Shaping a nanobody for a RelE/StbE toxin

A surface that mixes acidic and oily side chains poses an awkward chemical problem. Covering the oily groups is favorable, but covering a carboxylate strips away water that it would rather keep. The site considered here is such a surface, a mostly helical face of an addiction module toxin of the RelE/StbE family from Pseudomonadota.

The target sequence: MIVVWLQDALDDLDRNIDYIAERNPSAAVDQDELITDQVSAHANFPEMGRTGRMKTTRELVIQGTAFIAVYRVKKRYKIVEVIRLLHGNQQWP

The starting nanobody: QVQLVESGGGLVQAGGSLRLSCAASGSVSYIRLMGWYRQAPGKQRDFLAVITRGGVASYADSVKGRFTISRDNAKNTAYLQMNSLKVEDTAVYYCAARLLLGGGRKYWGQGTQVTVSS

Every structure and binding outcome here is computed, not measured. Each trial makes one or more swaps in the reference, the best design so far. Swapped residues always belong to the nanobody, whose binding loops are CDR1, CDR2 and CDR3.

Problem: Trial 1 combines Y30R, R53F and L101E. In CDR1, Y30 rests on target L10; in CDR2, R53 grazes target D14; in CDR3, L101 covers target V3. What would you expect these swaps to do to binding?

Solution: Weaken it, the prediction says. R30 and F53 keep similar contacts, but E101 only brushes target V3 and W5. A charge may suit that oily strand poorly, though the three effects cannot be separated.

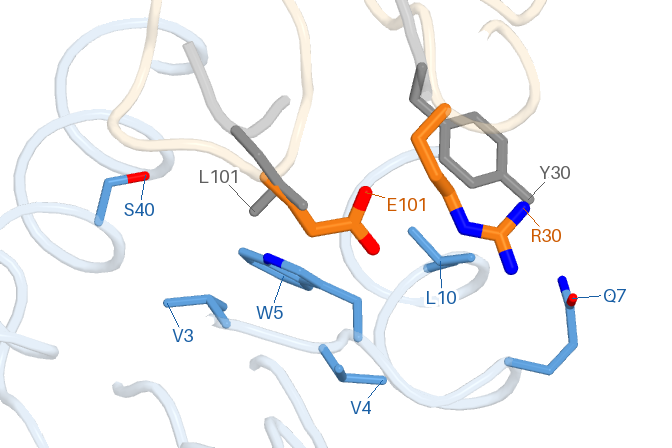
Y30R and L101E near target V3, W5 and L10, with old side chains gray, new ones orange and target residues blue. Only one of the repeated predictions is pictured each time, with dashes for its possible hydrogen bonds; a bond that most other predictions lack is treated as absent in the text.

Problem: Trial 2 makes Y59E in CDR2 and K106P in CDR3, where neither old residue steadily touches the target. Does this make a weaker binder?

Solution: No, a stronger one is predicted, and both swaps join the reference. E59 merely grazes target P25, and P106 makes no steady contact. Nanobody F47, in the framework, now meets target P25 and S26, and nanobody V50 also reaches P25, so the benefit may be indirect.

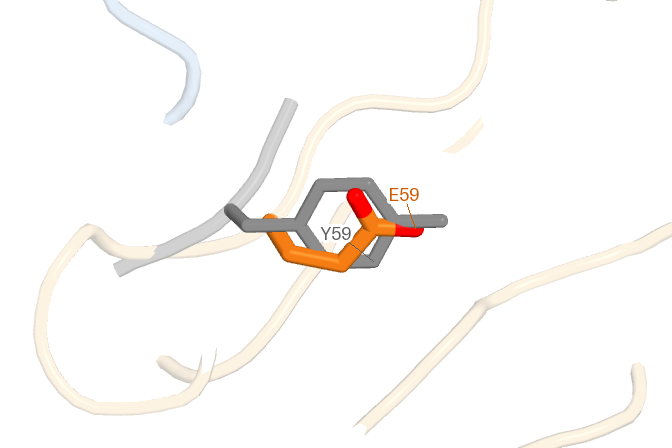
Y59E, with the old binder laid onto the new pose.

Problem: Trial 3 tries R32V, S58D and G104Y. In CDR1, R32 touches target L13 and forms salt bridges with target D14 and D32. S58 hydrogen-bonds to the backbone of target A21 and touches P25, while G104 skims target E33, T36 and D37. How does the bound state respond?

Solution: It is greatly destabilized in the model, which finds no reliable pose. Removing a positive charge and adding a negative one against an acidic face is a plausible cause.

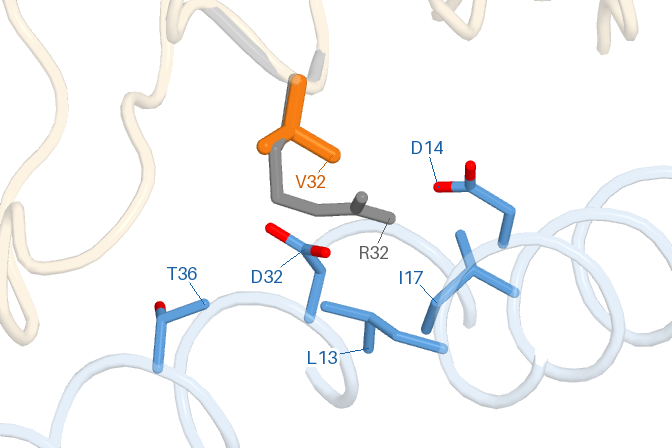
R32V laid onto the earlier pose, near target L13, D14 and D32.

Problem: Trial 4 brings L33R, V50L and V56I. In CDR1, L33 lies against target V29 and D32. In CDR2, V50 meets target P25 and V29, and V56 meets target D18. What should happen to binding?

Solution: It probably weakens a great deal, and no convincing complex emerges. All three side chains grow, so crowding is possible, but none can be singled out.

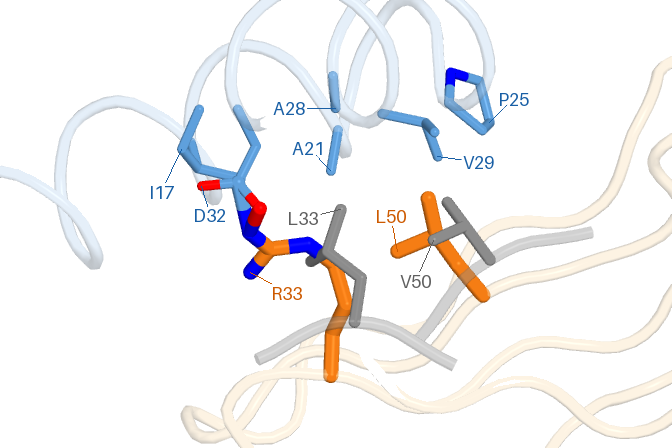
L33R and V50L near target P25, V29 and D32.

Problem: Trial 5 makes R32L alone, replacing the arginine that touches target L13 and pairs with D14 and D32. Is the result a weaker binder?

Solution: Yes, far weaker by prediction. Leucine contacts target L13 and D32, but the salt bridges vanish. It likely covers the D32 carboxylate without offering a polar partner.

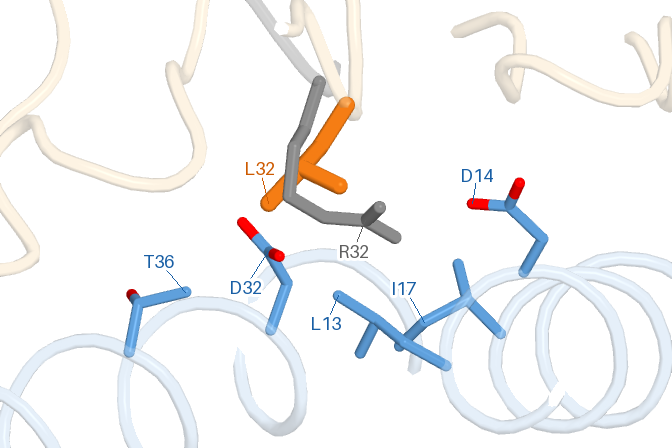
R32L beside target L13, D14 and D32.

Problem: Trial 6 pairs G103W with G104S. Both CDR3 glycines lightly touch the target helix around T36 and D37. How would you describe the effect on the bound state?

Solution: The model has it strongly destabilized. W103 finds no lasting contact, and S104 only brushes target D37. The loop may need the flexibility or small size of glycine.

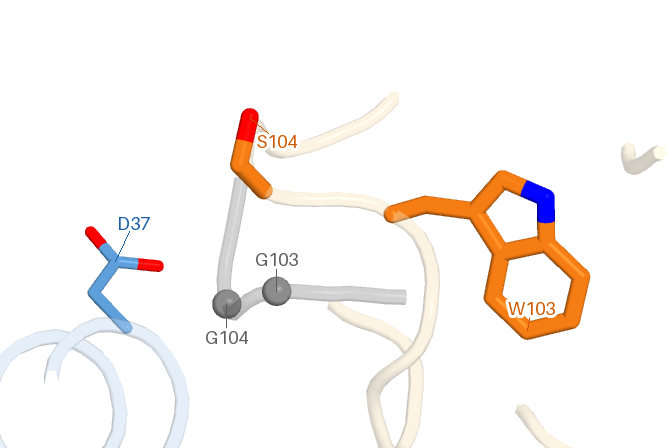
G103W and G104S near target D37, with the old binder laid onto the new pose.

Problem: Trial 7 makes L33V and S58T. L33 sits on target V29 and D32, while S58 touches target P25 and bonds to the A21 backbone. What change in binding would you expect, if any?

Solution: A large loss is predicted. V33 scarcely reaches its partners, and T58 keeps target P25 but loses the hydrogen bond. Valine may be too short, although either swap could be responsible.

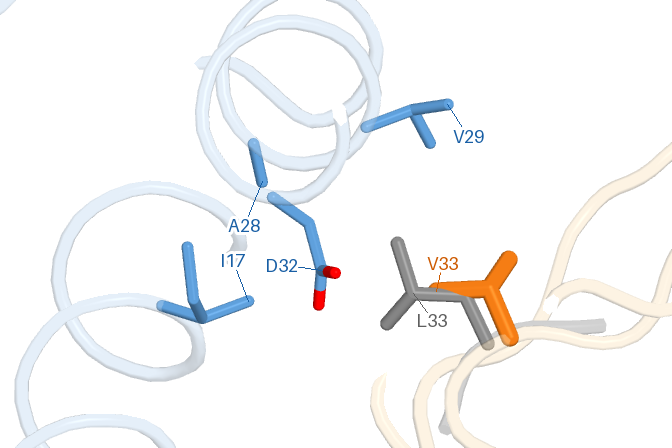
L33V near target V29 and D32.

Problem: Trial 8 combines V56Y and L100I. V56 contacts target D18, and L100, in CDR3, nestles against target W5 and L10. Do these swaps weaken binding?

Solution: Yes, predicted binding is weaker. Y56 spreads over target D18, A21 and E22, and I100 keeps both partners, but nanobody F47 and V50 leave target P25. Contact gained in one place may cost fit in another.

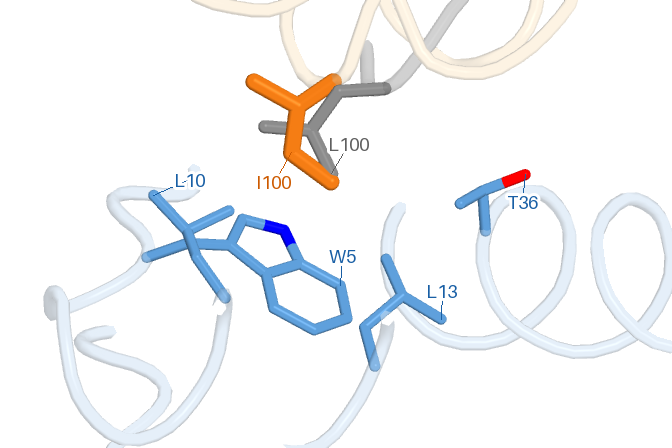
L100I beside target W5 and L10.

Problem: Trial 9 is R32T, again replacing the arginine that touches target L13 and bridges to D14 and D32. What is the impact on the bound state?

Solution: It is stabilized in the prediction, and R32T is carried forward. Threonine hydrogen-bonds to target D32. Nanobody Y30 gains target L10 and D14, and nanobody T52 meets target I17, although packing around target P25 loosens. Set beside R32L, this suggests that position 32 needs a polar partner for the aspartate, though not necessarily a charged one.

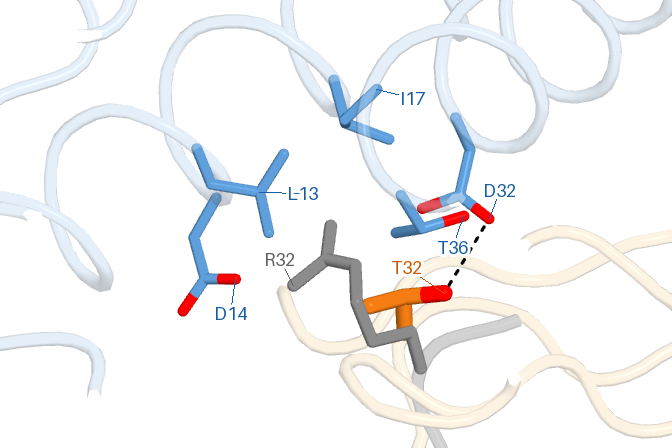
R32T near target D14, I17 and D32.

Problem: Trial 10 makes T32L and R98V. T32 bonds to target D32, while R98, in CDR3, leans on target V29 and forms a salt bridge with E33. What would you expect of binding?

Solution: Probably a severe weakening, as the model cannot place the nanobody with confidence. Both swaps remove polar partners for target acids, and leucine at 32 has already fared badly alone.

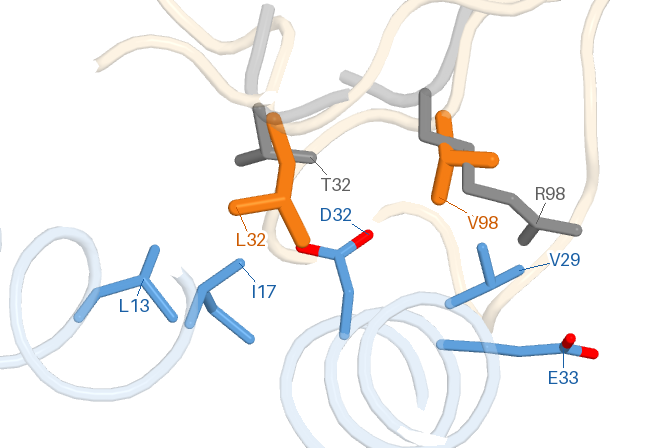
T32L and R98V laid onto the earlier pose, near target V29, D32 and E33.

Problem: Trial 11 tries L101V and G104N. L101 covers target V3, and the G104 backbone now hydrogen-bonds to target T36. Is this a weaker binder?

Solution: Yes, it is computed to be much weaker. V101 hardly reaches target V3, and N104 rests on target D37 without the backbone bond. Either loss could loosen CDR3.

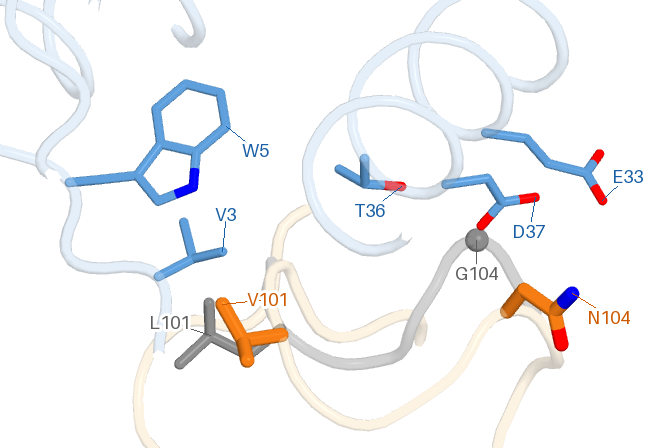
L101V and G104N near target V3, T36 and D37.

Problem: Trial 12 makes Y30F, removing the hydroxyl from a tyrosine that touches target L10 and hydrogen-bonds to D14. How does the bound state fare?

Solution: It is essentially unaltered in the model, so the reference stays. F30 has no steady contact, while nanobody F47 and V50 regain target P25. These changes may offset each other.

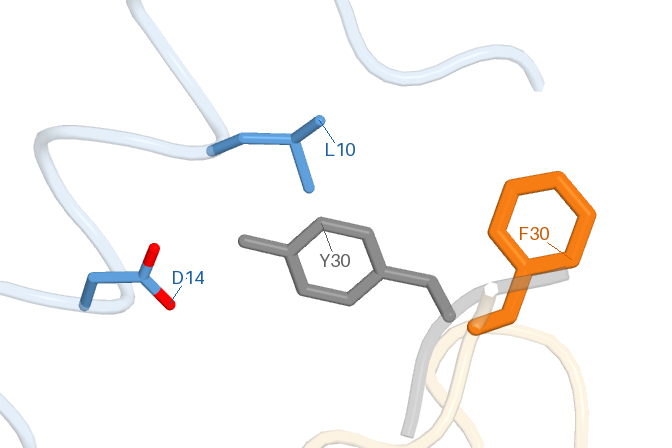
Y30F near target L10 and D14.

Problem: Trial 13 is L33W, at the leucine lying against target V29 and D32. What do you expect it to do to binding?

Solution: Weaken it sharply, according to the prediction, which yields no trustworthy pose. The indole ring is probably too bulky for this spot on the helix.

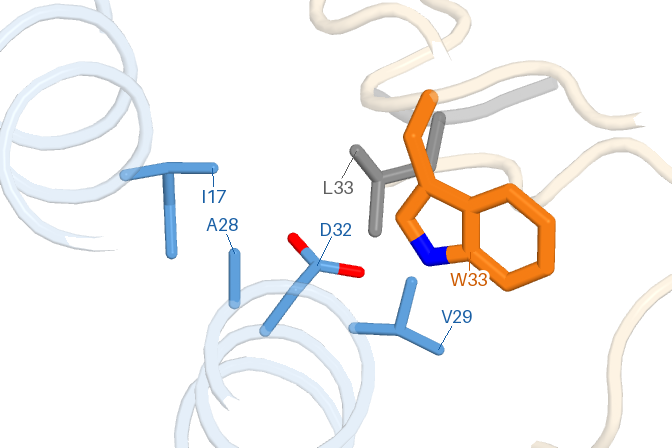
L33W near target I17, A28, V29 and D32.

Problem: Trial 14 combines T32F, V50Y and G54R. T32 bonds to target D32, V50 skims target P25 and V29, and G54, in CDR2, grazes target D18. Does binding weaken?

Solution: Yes, in the model it does, and the pose shifts. F32 contacts target I17, A28, V29 and D32, Y50 meets target P25, and R54 brushes target E22. The hydrogen bond from position 32 is gone and nanobody L33 loses its packing, so the added bulk may displace useful contacts.

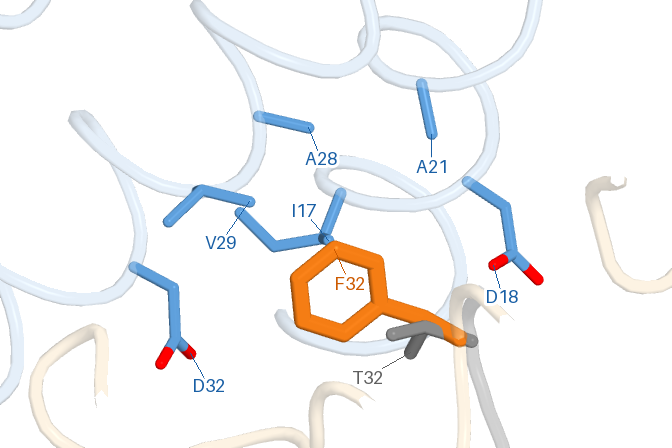
T32F near target I17, A28, V29 and D32, with the old binder laid onto the new pose.

Problem: Trial 15 makes Y30S, G54N and S58G. Y30 contacts target L10 and D14, G54 grazes target D18, and S58 rests on target P25. How would you characterize the effect on the bound state?

Solution: It is predicted to be stabilized, and all three swaps enter the reference. N54 lies against target D18 and hydrogen-bonds to it, while S30 and G58 make little or no contact. Nanobody F47 and V50 return to target P25. The new amide plausibly helps, but its contribution is not isolated.

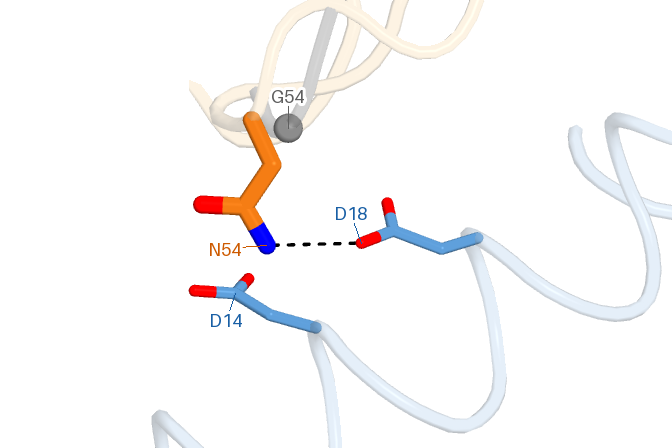
G54N near target D14 and D18.

Problem: Trial 16 is L100A, at the leucine set against target W5 and L10. What, if anything, should happen to binding?

Solution: It probably becomes far weaker. A100 makes a backbone hydrogen bond to target W5, but the side-chain packing disappears, and nanobody L101 and G104 lose their holds on target V3 and T36. Leucine appears to anchor this stretch of CDR3.

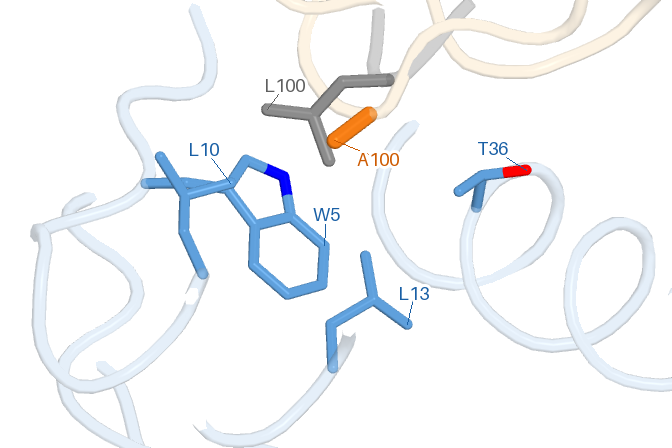
L100A beside target W5 and L10.

Problem: Trial 17 brings R53H, R98L and L101S. R53 now touches target L10 and pairs with D14, R98 touches target V29 and pairs with E33, and L101 covers target V3. Is the new binder weaker?

Solution: Yes, weaker by prediction. H53 hydrogen-bonds to target D14, L98 lies on target V29, D32 and E33, and S101 loses steady contact. The new contacts apparently do not repay the lost salt bridges and strand packing.

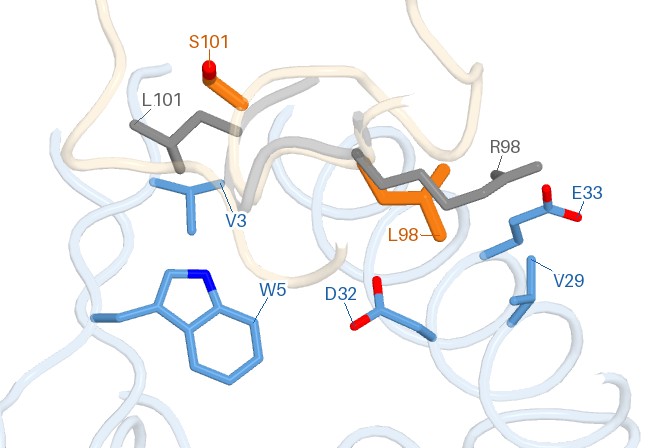
R98L and L101S near target V3, V29, D32 and E33.

Problem: Trial 18 tries G58H, L100Y and L101G. G58 skims target A21 and P25, L100 sits on target W5 and L10, and L101 covers target V3. What becomes of the bound state?

Solution: It is heavily destabilized in the model, with no dependable pose. Replacing both leucines may spoil the fit to the oily patch, though there are no contacts to confirm this.

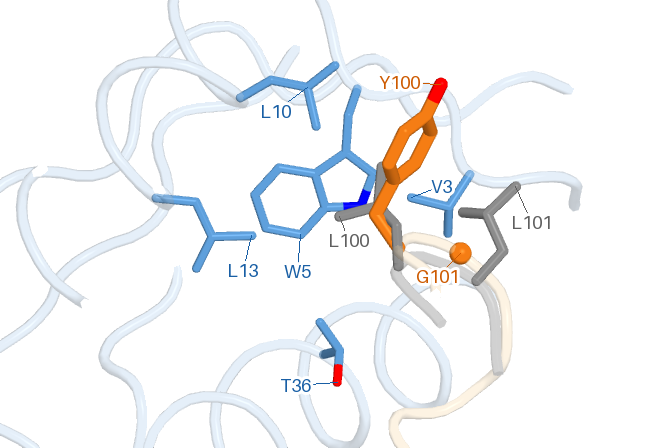
L100Y and L101G near target V3, W5 and L10.

The best design comes from trial 15 and carries Y30S, R32T, G54N, S58G, Y59E and K106P. It is predicted to bind far better than the starting nanobody, with a confidently modelled interface.

Its sequence: QVQLVESGGGLVQAGGSLRLSCAASGSVSSITLMGWYRQAPGKQRDFLAVITRNGVAGEADSVKGRFTISRDNAKNTAYLQMNSLKVEDTAVYYCAARLLLGGGRPYWGQGTQVTVSS

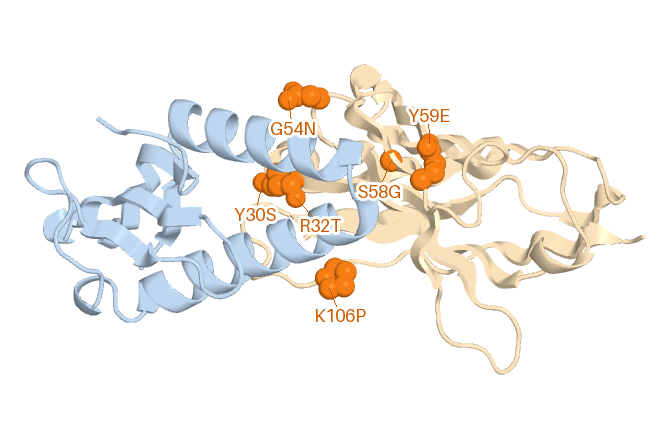
The final complex, with the target pale blue, the binder pale orange and side chains that differ from the start as orange spheres.

The predictions favor polar partners for this target's acids. Nanobody T32 hydrogen-bonds to target D32, nanobody T52 and N54 bond to target D18, and nanobody R53 and R98 form salt bridges with target D14 and E33. The clearest evidence is at nanobody position 32, where threonine beats arginine and leucine does far worse.

They also favor oily side chains of fitting size: nanobody L100 on target W5 and L10, L101 on target V3, L33 on target V29, and F47 and V50 around target P25. Glycines at nanobody positions 103 and 104 seem worth keeping, with the G104 backbone bonding to target T36, whereas position 30 looks tolerant.

On this computed evidence, the swaps most clearly to avoid are leucine at nanobody position 32, tryptophan at 33 and alanine at 100. Combined swaps also caution against shortening L33 or L101 and against trading the interface arginines for oily residues.